Interviewer: The target is the thiamine biosynthesis protein from Eustigmatophyceae, perhaps only one domain of it: MKKKIYTNSGTWILINGEVYITNYTINLDQLFEFFNINKSLLITEYNQVILKPLLCSKTFLGSFDRIEFVTIVGGG
The starting binder is a nanobody, numbered straight along the chain rather than by an antibody scheme: DVQLQESGGGLVQAGGSLRLSCAASGSLSSQYEMGWWRQAPGKEREFVARIYGGVLIYLADSVKGRFTISIDSAENTLALQMNRLKPEDTAVYYCFASDGNDYWGQGTQVTVSS

Predicted structure:
Amino acid sequence: MKKKIYTNSGTWILINGEVYITNYTINLDQLFEFFNINKSLLITEYNQVILKPLLCSKTFLGSFDRIEFVTIVGGG
Amino acid sequence: DVQLQESGGGLVQAGGSLRLSCAASGSLSSQYEMGWWRQAPGKEREFVARIYGGVLIYLADSVKGRFTISIDSAENTLALQMNRLKPEDTAVYYCFASDGNDYWGQGTQVTVSS
Repeated sequence: MKKKIYTNSGTWILINGEVYITNYTINLDQLFEFFNINKSLLITEYNQVILKPLLCSKTFLGSFDRIEFVTIVGGG
Repeated sequence: DVQLQESGGGLVQAGGSLRLSCAASGSLSSQYEMGWWRQAPGKEREFVARIYGGVLIYLADSVKGRFTISIDSAENTLALQMNRLKPEDTAVYYCFASDGNDYWGQGTQVTVSS
């Protein structure tokens, strides 16, 4: 009998310093959708590089990617 | 509306495993957040695990490495696999789903003996 086990084989992603796990390929636009985020109101850092909003649909998340959502109200 | 029904609770020795299931009356794939919460006697209800959009998982620190959350869309159930159980995991476990409105199950008791 084969046992289906959800193991540690998923992709680990850091979002605002917290670890999230997925077994699926997702992009940044899907992340905004999951969290109900208006990407035009935030600065998005992808692996410490500020990412233009136009690139989010083509930026796919991989193992240990670090995403930071930074509000524009904070100093610069 | 969605109705949620938990099953799989019970008494288990420390170090053991349990698998909780949550059956739903509506499609679970249409919920953008699902998860498990728990409440021990005399304590506030606390977060255990959640899954966003059926794909993105977040776990409470106290259960990382021990608990796994999953959705079986063929059976329309949410599952919580609990391994290496500790007496501190003793609680009523509640299934949770949200599509903008919050839906809760009635809870299932998990008791972990030392």
Structures and outcomes here are all computed: each verdict comes from the interface score of a structure prediction model, not from an assay. The first step makes two mutations in the second binding loop, CDR2: G53R and Y58H. Is binding to the target worse or better with the pair?

Designer: Better, by prediction, so the double mutant becomes the template, the design that the next step builds on. Gly53 only grazes the target's Phe34, whereas Arg53 packs against it. Tyr58 hydrogen-bonds to the target's Glu18 and packs on Glu18 and Tyr20; His58 keeps the hydrogen bond and the Tyr20 contact. Arginine probably helps by offering more side chain to Phe34, but the pose also shifts, and the two mutations can't be credited separately.

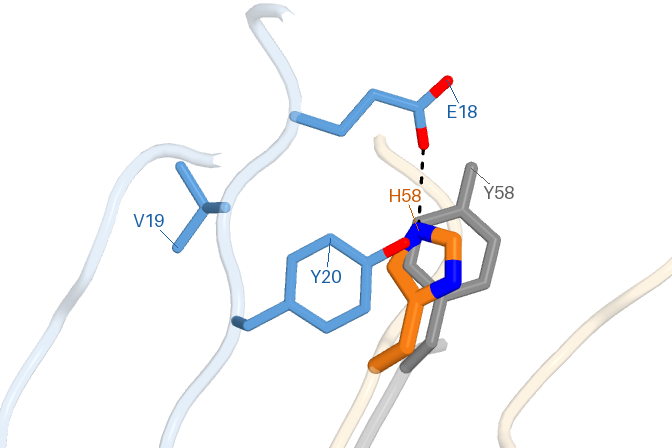
Y58H beside target residues Glu18, Val19 and Tyr20, with the old side chain in gray, the new one in orange and the target in blue. Here and below, any dashes link polar atoms that lie close in one sampled model; the text goes by what most predictions agree on, which may be fewer bonds.

Interviewer: The next step moves to CDR1, the first loop. Should the Y32Q variant be considered a downgrade from the template?

Designer: No, a predicted upgrade, and it becomes the new template. Tyr32 has no lasting contact with the target. The side chain of Gln32 hydrogen-bonds to the backbone of the target's Glu33 and Phe34, which likely accounts for the gain. There are costs elsewhere: the binder's Asp61 now sits near Glu18, a like charge, and its Thr68 loses its packing on Tyr6.

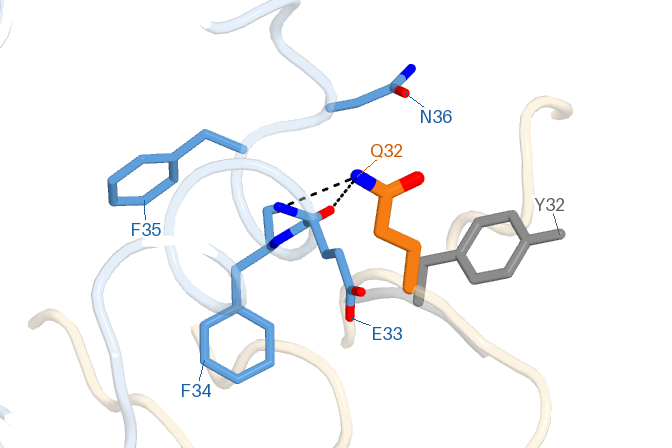
Y32Q beside target residues Glu33, Phe34, Phe35 and Asn36.

Interviewer: Now three mutations together in CDR2: G54L, L56I and I57M. What consequence do they have for the binding of the binder to the target?

Designer: Predicted binding becomes much weaker, so the template stays. In the template, Gly54 just brushes the target's Tyr24, Leu56 packs on Tyr20, Phe34 and Phe35, and Ile57 packs on Ile21 while their backbones hydrogen-bond to each other. The model can't place the variant reliably, so its new contacts can't be read. All three replacements are hydrophobic, so lost greasiness is not an obvious explanation, and the blame can't be divided.

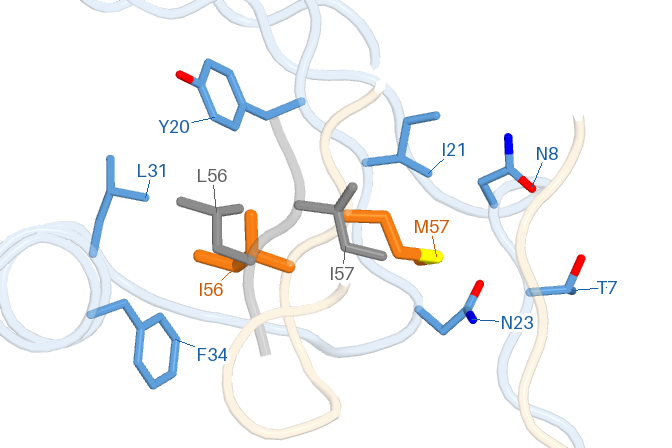
L56I and I57M, near target residues Tyr20, Ile21, Leu31 and Phe34.

Interviewer: The same three positions take different residues in the next step: G54Q, L56M and I57V. Is binding worse or better with this set?

Designer: Worse, and by a large predicted margin; the template is kept. The contacts at stake are the same: Gly54 at Tyr24, Leu56 among Tyr20, Phe34 and Phe35, and Ile57 paired with Ile21. Again the variant has no trustworthy placement. Methionine and valine are both hydrophobic, so the loop may be sensitive to side-chain shape as well as greasiness, though Gln54 could equally be at fault.

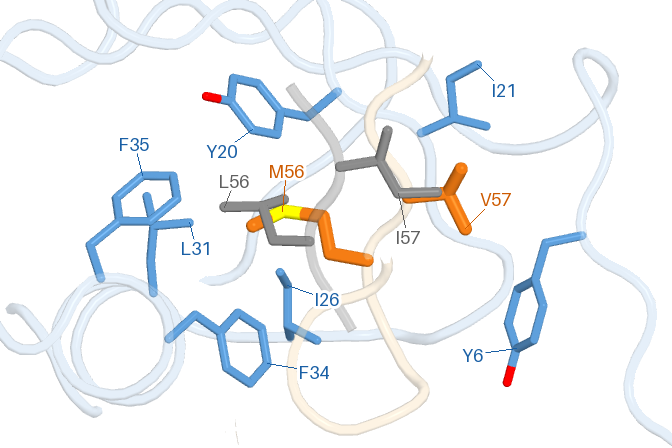
L56M and I57V, near target residues Tyr20, Ile21, Phe34 and Phe35.

Interviewer: Back in CDR1, should the Q31M variant be considered a downgrade from the template?

Designer: No, essentially a lateral move in the predictions, and the template is retained. Gln31 has no steady contact with the target, and neither does Met31. Swapping a polar side chain for a greasy one probably matters little where nothing on the target meets it.

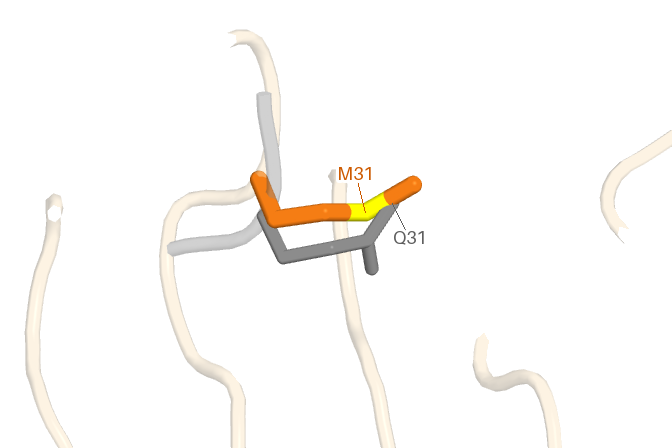
Q31M, with no target residue close enough to be drawn.

Interviewer: What consequence do Y52K and V55F, both in CDR2, have for the binding?

Designer: Computed binding becomes far weaker, and the template doesn't change. Tyr52 packs on the target's Phe34 and Phe35. Val55 packs on Tyr24 and Phe34, and its backbone hydrogen-bonds to Thr22. The variant's contacts can't be read with any confidence. A charged lysine is probably a poorer partner than tyrosine for two phenylalanines, but the bulkier Phe55 arrives at the same time, so neither can be singled out.

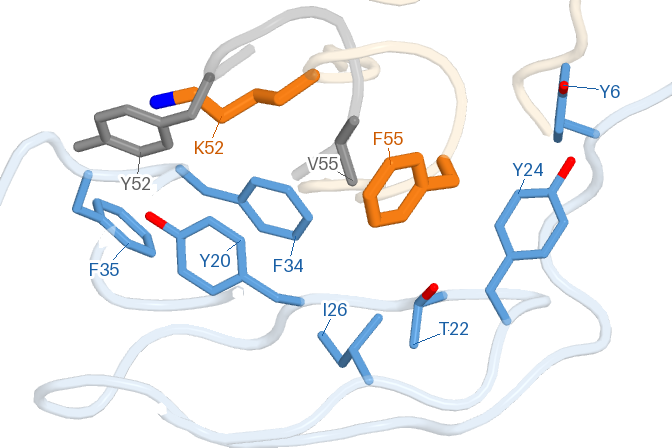
Y52K and V55F, near target residues Thr22, Tyr24, Phe34 and Phe35.

Interviewer: The next step pairs L56K with I57N. Is binding worse or better?

Designer: Much worse, according to the model, so the template stands. Leu56 sits against Tyr20, Phe34 and Phe35, and Ile57 against Ile21. Both replacements are polar, and lysine is charged as well, which likely suits these hydrophobic neighbors badly. The predicted pose is too uncertain to show what either new side chain does, and the step doesn't separate them.

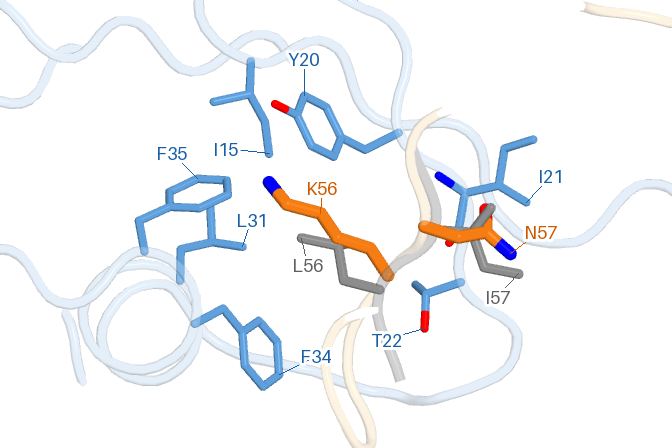
L56K and I57N, laid onto the earlier design's pose near target residues Tyr20, Ile21, Phe34 and Phe35.

Interviewer: Should the G54R and L56D variant be considered a downgrade from the template?

Designer: Yes, a severe predicted downgrade; the template remains. Gly54 has only a glancing contact with Tyr24, while Leu56 packs on Tyr20, Phe34 and Phe35. Aspartate is small and charged, so it probably can't replace leucine's greasy contact. Still, Arg54 comes with it, and no dependable pose shows which of the two does the harm.

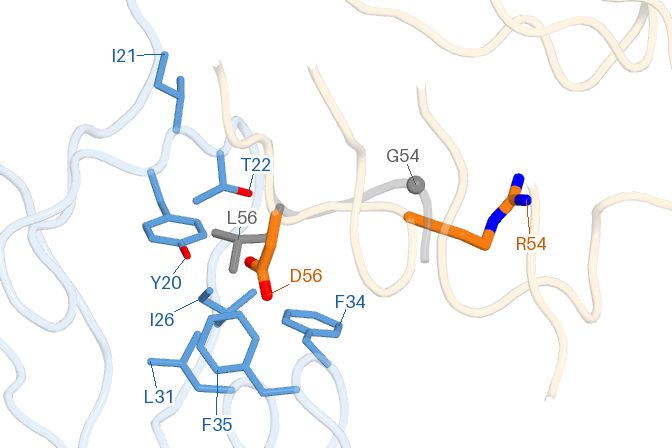
G54R and L56D, laid onto the earlier design's pose near target residues Tyr20, Phe34 and Phe35.

Interviewer: One step now spans both loops, with Q32E in CDR1 and L56Y and L59F in CDR2. What consequence does the trio have for the binding?

Designer: Binding is predicted to become far weaker, so the template holds. Gln32's side chain hydrogen-bonds to the backbone of Glu33 and Phe34, Leu56 packs on Tyr20, Phe34 and Phe35, and Leu59 only skims Ile21. One plausible problem is that Glu32 brings a negative charge toward the target's own Glu33. With no reliable pose and three changes at once, that stays a guess.

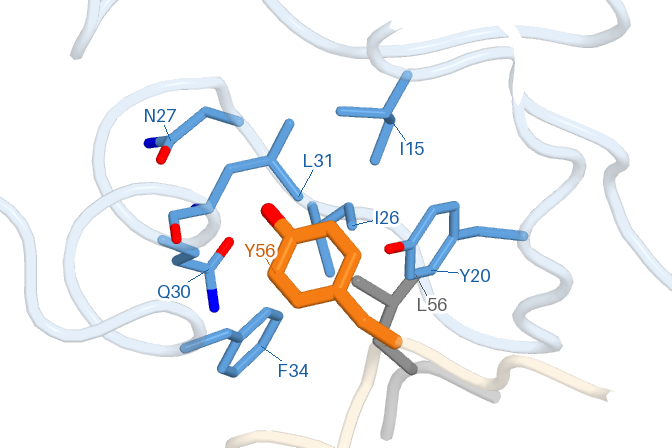
L56Y, laid onto the earlier design's pose near target residues Tyr20, Leu31 and Phe34.

Interviewer: Is binding to the target worse or better with R53N and G54V together?

Designer: Worse, the model predicts, though not drastically, and the template is kept. Asn53 still packs on Phe34, as Arg53 does. Val54 lightly touches Lys3 and Tyr24, where Gly54 touches only Tyr24. On paper little is lost, so the contacts don't explain the drop, and neither mutation can be blamed alone.

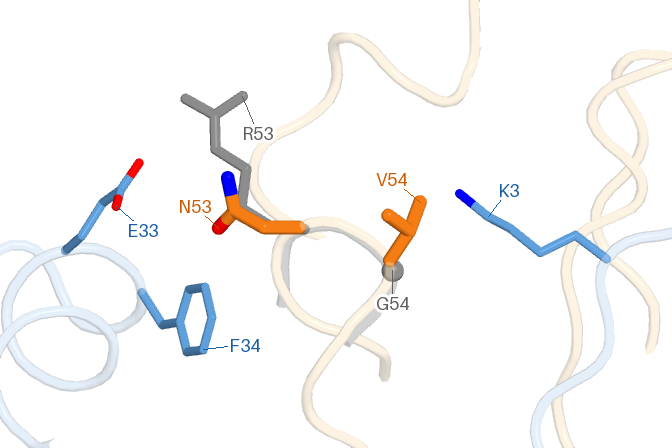
R53N and G54V beside target residues Lys3, Glu33 and Phe34.

Interviewer: Next is a single mutation, I57P. Should this variant be considered a downgrade from the template?

Designer: Yes, a large one by prediction, and the template stays. Ile57 packs on the target's Ile21, and the two residues hydrogen-bond backbone to backbone. Proline can form fewer backbone hydrogen bonds than other residues, so that pairing probably suffers. The pose is too unsure to confirm it, but here the effect belongs to one mutation.

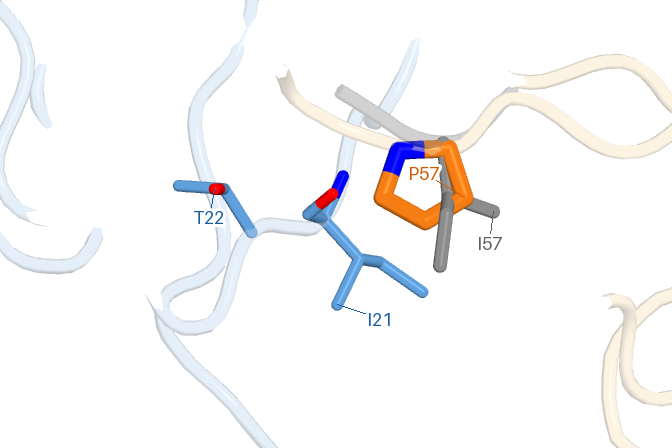
I57P, laid onto the earlier design's pose beside target residues Ile21 and Thr22.

Interviewer: Another single mutation: what consequence does L56Q have for the binding?

Designer: Predicted binding becomes far weaker, and the template is unchanged. Leu56 packs on Tyr20, Phe34 and Phe35. Glutamine is polar, which likely makes it a poor match for that largely aromatic patch. The model offers no firm placement for Gln56, but with nothing else altered, the loss can be assigned to position 56.

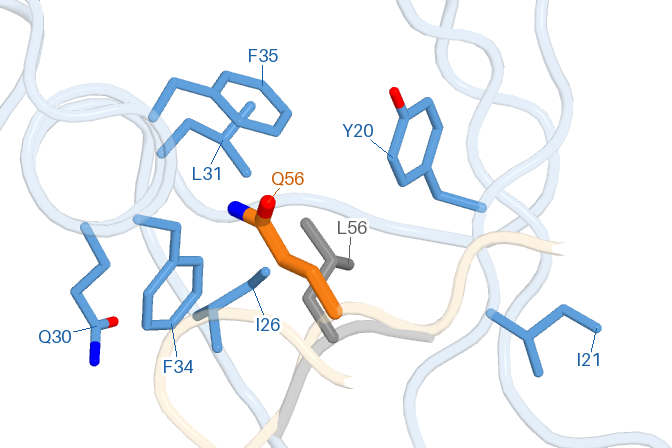
L56Q, laid onto the earlier design's pose near target residues Tyr20, Phe34 and Phe35.

Interviewer: The following step combines Q32R and M34V in CDR1 with S98H in CDR3, the third loop. Is binding worse or better?

Designer: Better, in the model's estimate, and the triple mutant becomes the new template. Arg32 forms a salt bridge with the target's Glu33, hydrogen-bonds to that residue's backbone, and packs on Phe34 and Asn36. Arg53, already present, also gains a salt bridge with Glu33. Opposite charges meeting there probably help. Positions 34 and 98 have no steady target contact before or after, so any contribution from them is unexplained.

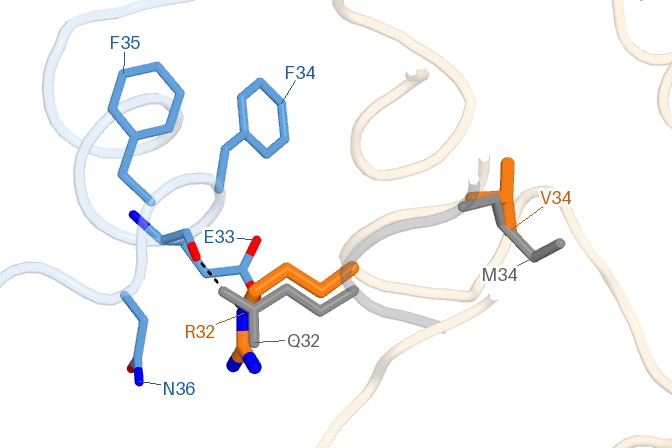
Q32R and M34V, near target residues Glu33, Phe34 and Asn36.

Interviewer: Should the variant with Y52W, G54W and I57M, all in CDR2, be considered a downgrade from this template?

Designer: Yes, a very large predicted downgrade, so the template carries on. Yet the new residues make contacts: Trp52 keeps Phe34 and Phe35, the backbone of Trp54 hydrogen-bonds to Tyr6, and Met57 keeps its pairing with Ile21 while also packing on Tyr6 and Thr7. The visible loss is at Arg32, which gives up its hydrogen bond to Glu33's backbone and its packing on Phe34 and Asn36. That may be part of the reason, but which mutation causes it is unclear.

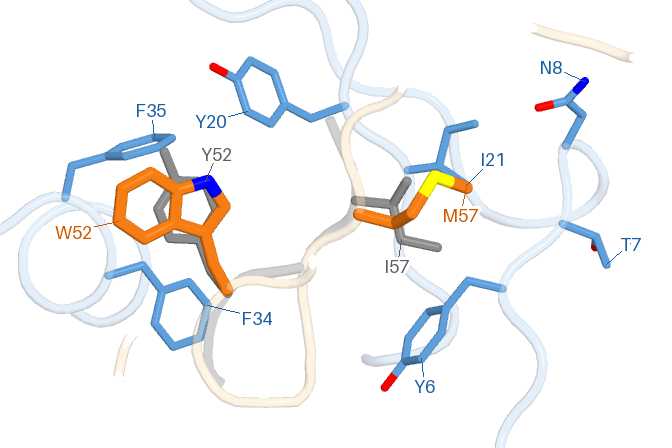
Y52W and I57M, near target residues Tyr6, Ile21, Phe34 and Phe35.

Interviewer: What consequence do R53Q and L56F have for the binding?

Designer: Binding becomes much weaker in the prediction, and the template stays. Arg53 has a salt bridge with Glu33 and packs on Phe34; Leu56 packs on Tyr20, Thr22, Phe34 and Phe35. Glutamine carries no charge, so it can't keep the salt bridge, which may explain some of the loss. Phe56 is greasy but bulkier than leucine, and without a credible pose its share is unknown.

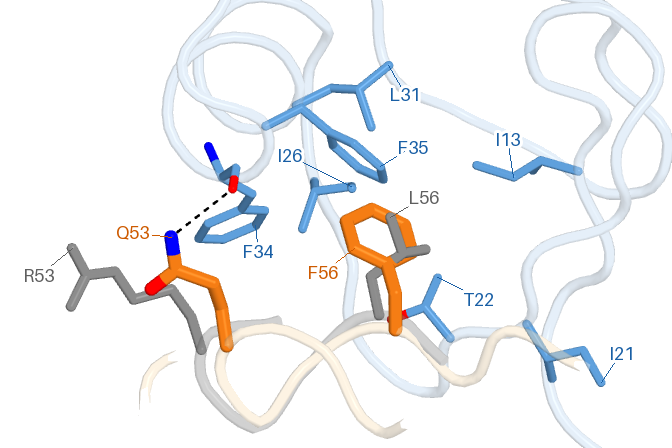
R53Q and L56F, near target residues Thr22, Phe34 and Phe35.

Interviewer: The next step touches all three loops, with R32A, H58Y and H98S. Is binding worse or better?

Designer: Worse, by a wide predicted margin; the template is retained. Alanine is small and uncharged, so it can't reproduce Arg32's salt bridge with Glu33, a likely part of the damage. His58 hydrogen-bonds to Glu18 and packs on Tyr20, while His98 has no steady contact to lose. The variant's pose isn't dependable, and the three effects can't be pulled apart.

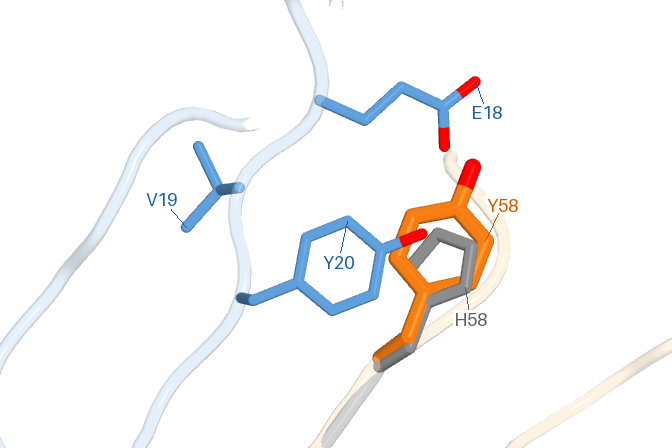
H58Y, laid onto the earlier design's pose beside target residues Glu18, Val19 and Tyr20.

Interviewer: Should R32I, on its own, be considered a downgrade from the template?

Designer: Yes, a clear predicted downgrade, though not an extreme one, and the template stays. Ile32 merely grazes Phe34. The salt bridge and hydrogen bond to Glu33 are gone, as is the packing on Asn36. A greasy, uncharged side chain probably can't make up for losing arginine's charge beside Glu33.

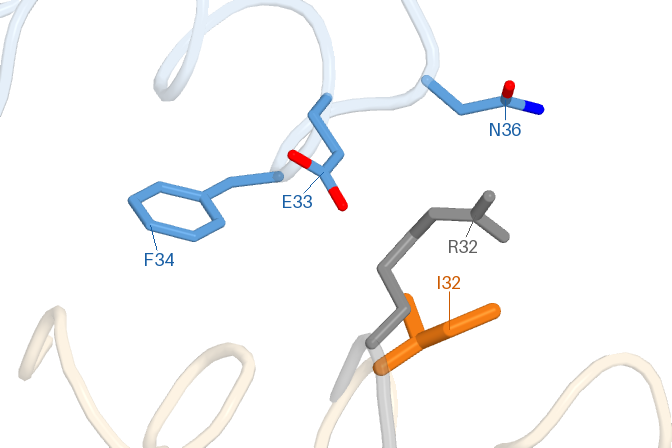
R32I beside target residues Glu33, Phe34 and Asn36.

Interviewer: And what consequence does R32Y have for the binding?

Designer: Predicted binding becomes weaker, again plainly rather than drastically, and the template is kept. Tyr32 holds no steady contact with the target, so everything Arg32 does at Glu33, Phe34 and Asn36 is lost. Tyrosine is large and can hydrogen-bond, but it lacks the positive charge, which is probably what counts here.

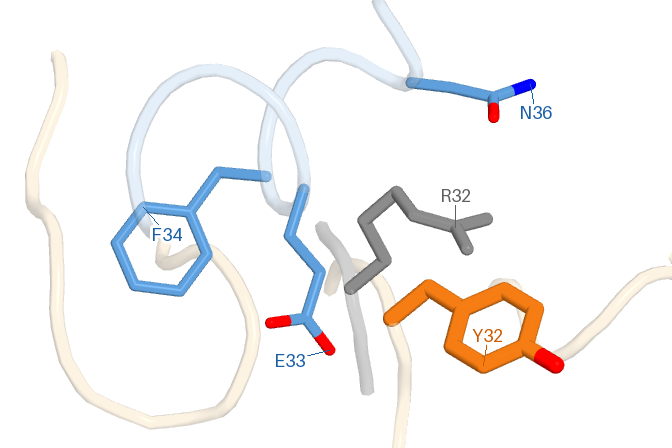
R32Y beside target residues Glu33, Phe34 and Asn36.

Interviewer: Which design stands as the overall best?

Designer: The template set by Q32R, M34V and S98H, which also carries G53R and Y58H. It is predicted to bind far better than the starting nanobody: DVQLQESGGGLVQAGGSLRLSCAASGSLSSQREVGWWRQAPGKEREFVARIYRGVLIHLADSVKGRFTISIDSAENTLALQMNRLKPEDTAVYYCFAHDGNDYWGQGTQVTVSS

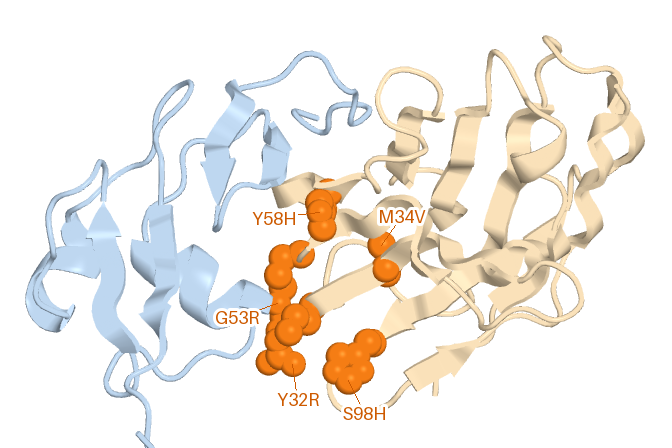
The whole final complex, with the target in pale blue, the binder in pale orange and the side chains that differ from the start as orange spheres.

Interviewer: What, then, does this target want from a binder?

Designer: The predictions favor a greasy CDR2 flanked by positive charge. Leucine at 56 is the firmest lesson: it faces Tyr20, Phe34 and Phe35, and every replacement comes with a large predicted loss, whether polar, charged, aromatic or merely a different aliphatic. Only glutamine is tested there alone, however. Isoleucine at 57 pairs with Ile21 through the backbone, and proline by itself is badly predicted, so proline is best avoided there. The other changes at 57 also fare poorly, but always in company.

Near Glu33, arginine is favored at position 32. It outranks isoleucine and tyrosine in single swaps, and a negative charge there looks unwise, though glutamate is only tried in a combination. Arginine at 53 also suits Glu33 and Phe34, but its effect is never isolated. The same caution applies to histidine at 58, which meets Glu18 and Tyr20.

Tyr52 and Val55 are worth keeping for their contacts with the phenylalanines, though the evidence comes only from combined mutations. So is Gly54: every larger residue tried there belongs to a losing set, but none is tested alone. Position 31, which touches nothing, looks tolerant of the one change tried, to methionine.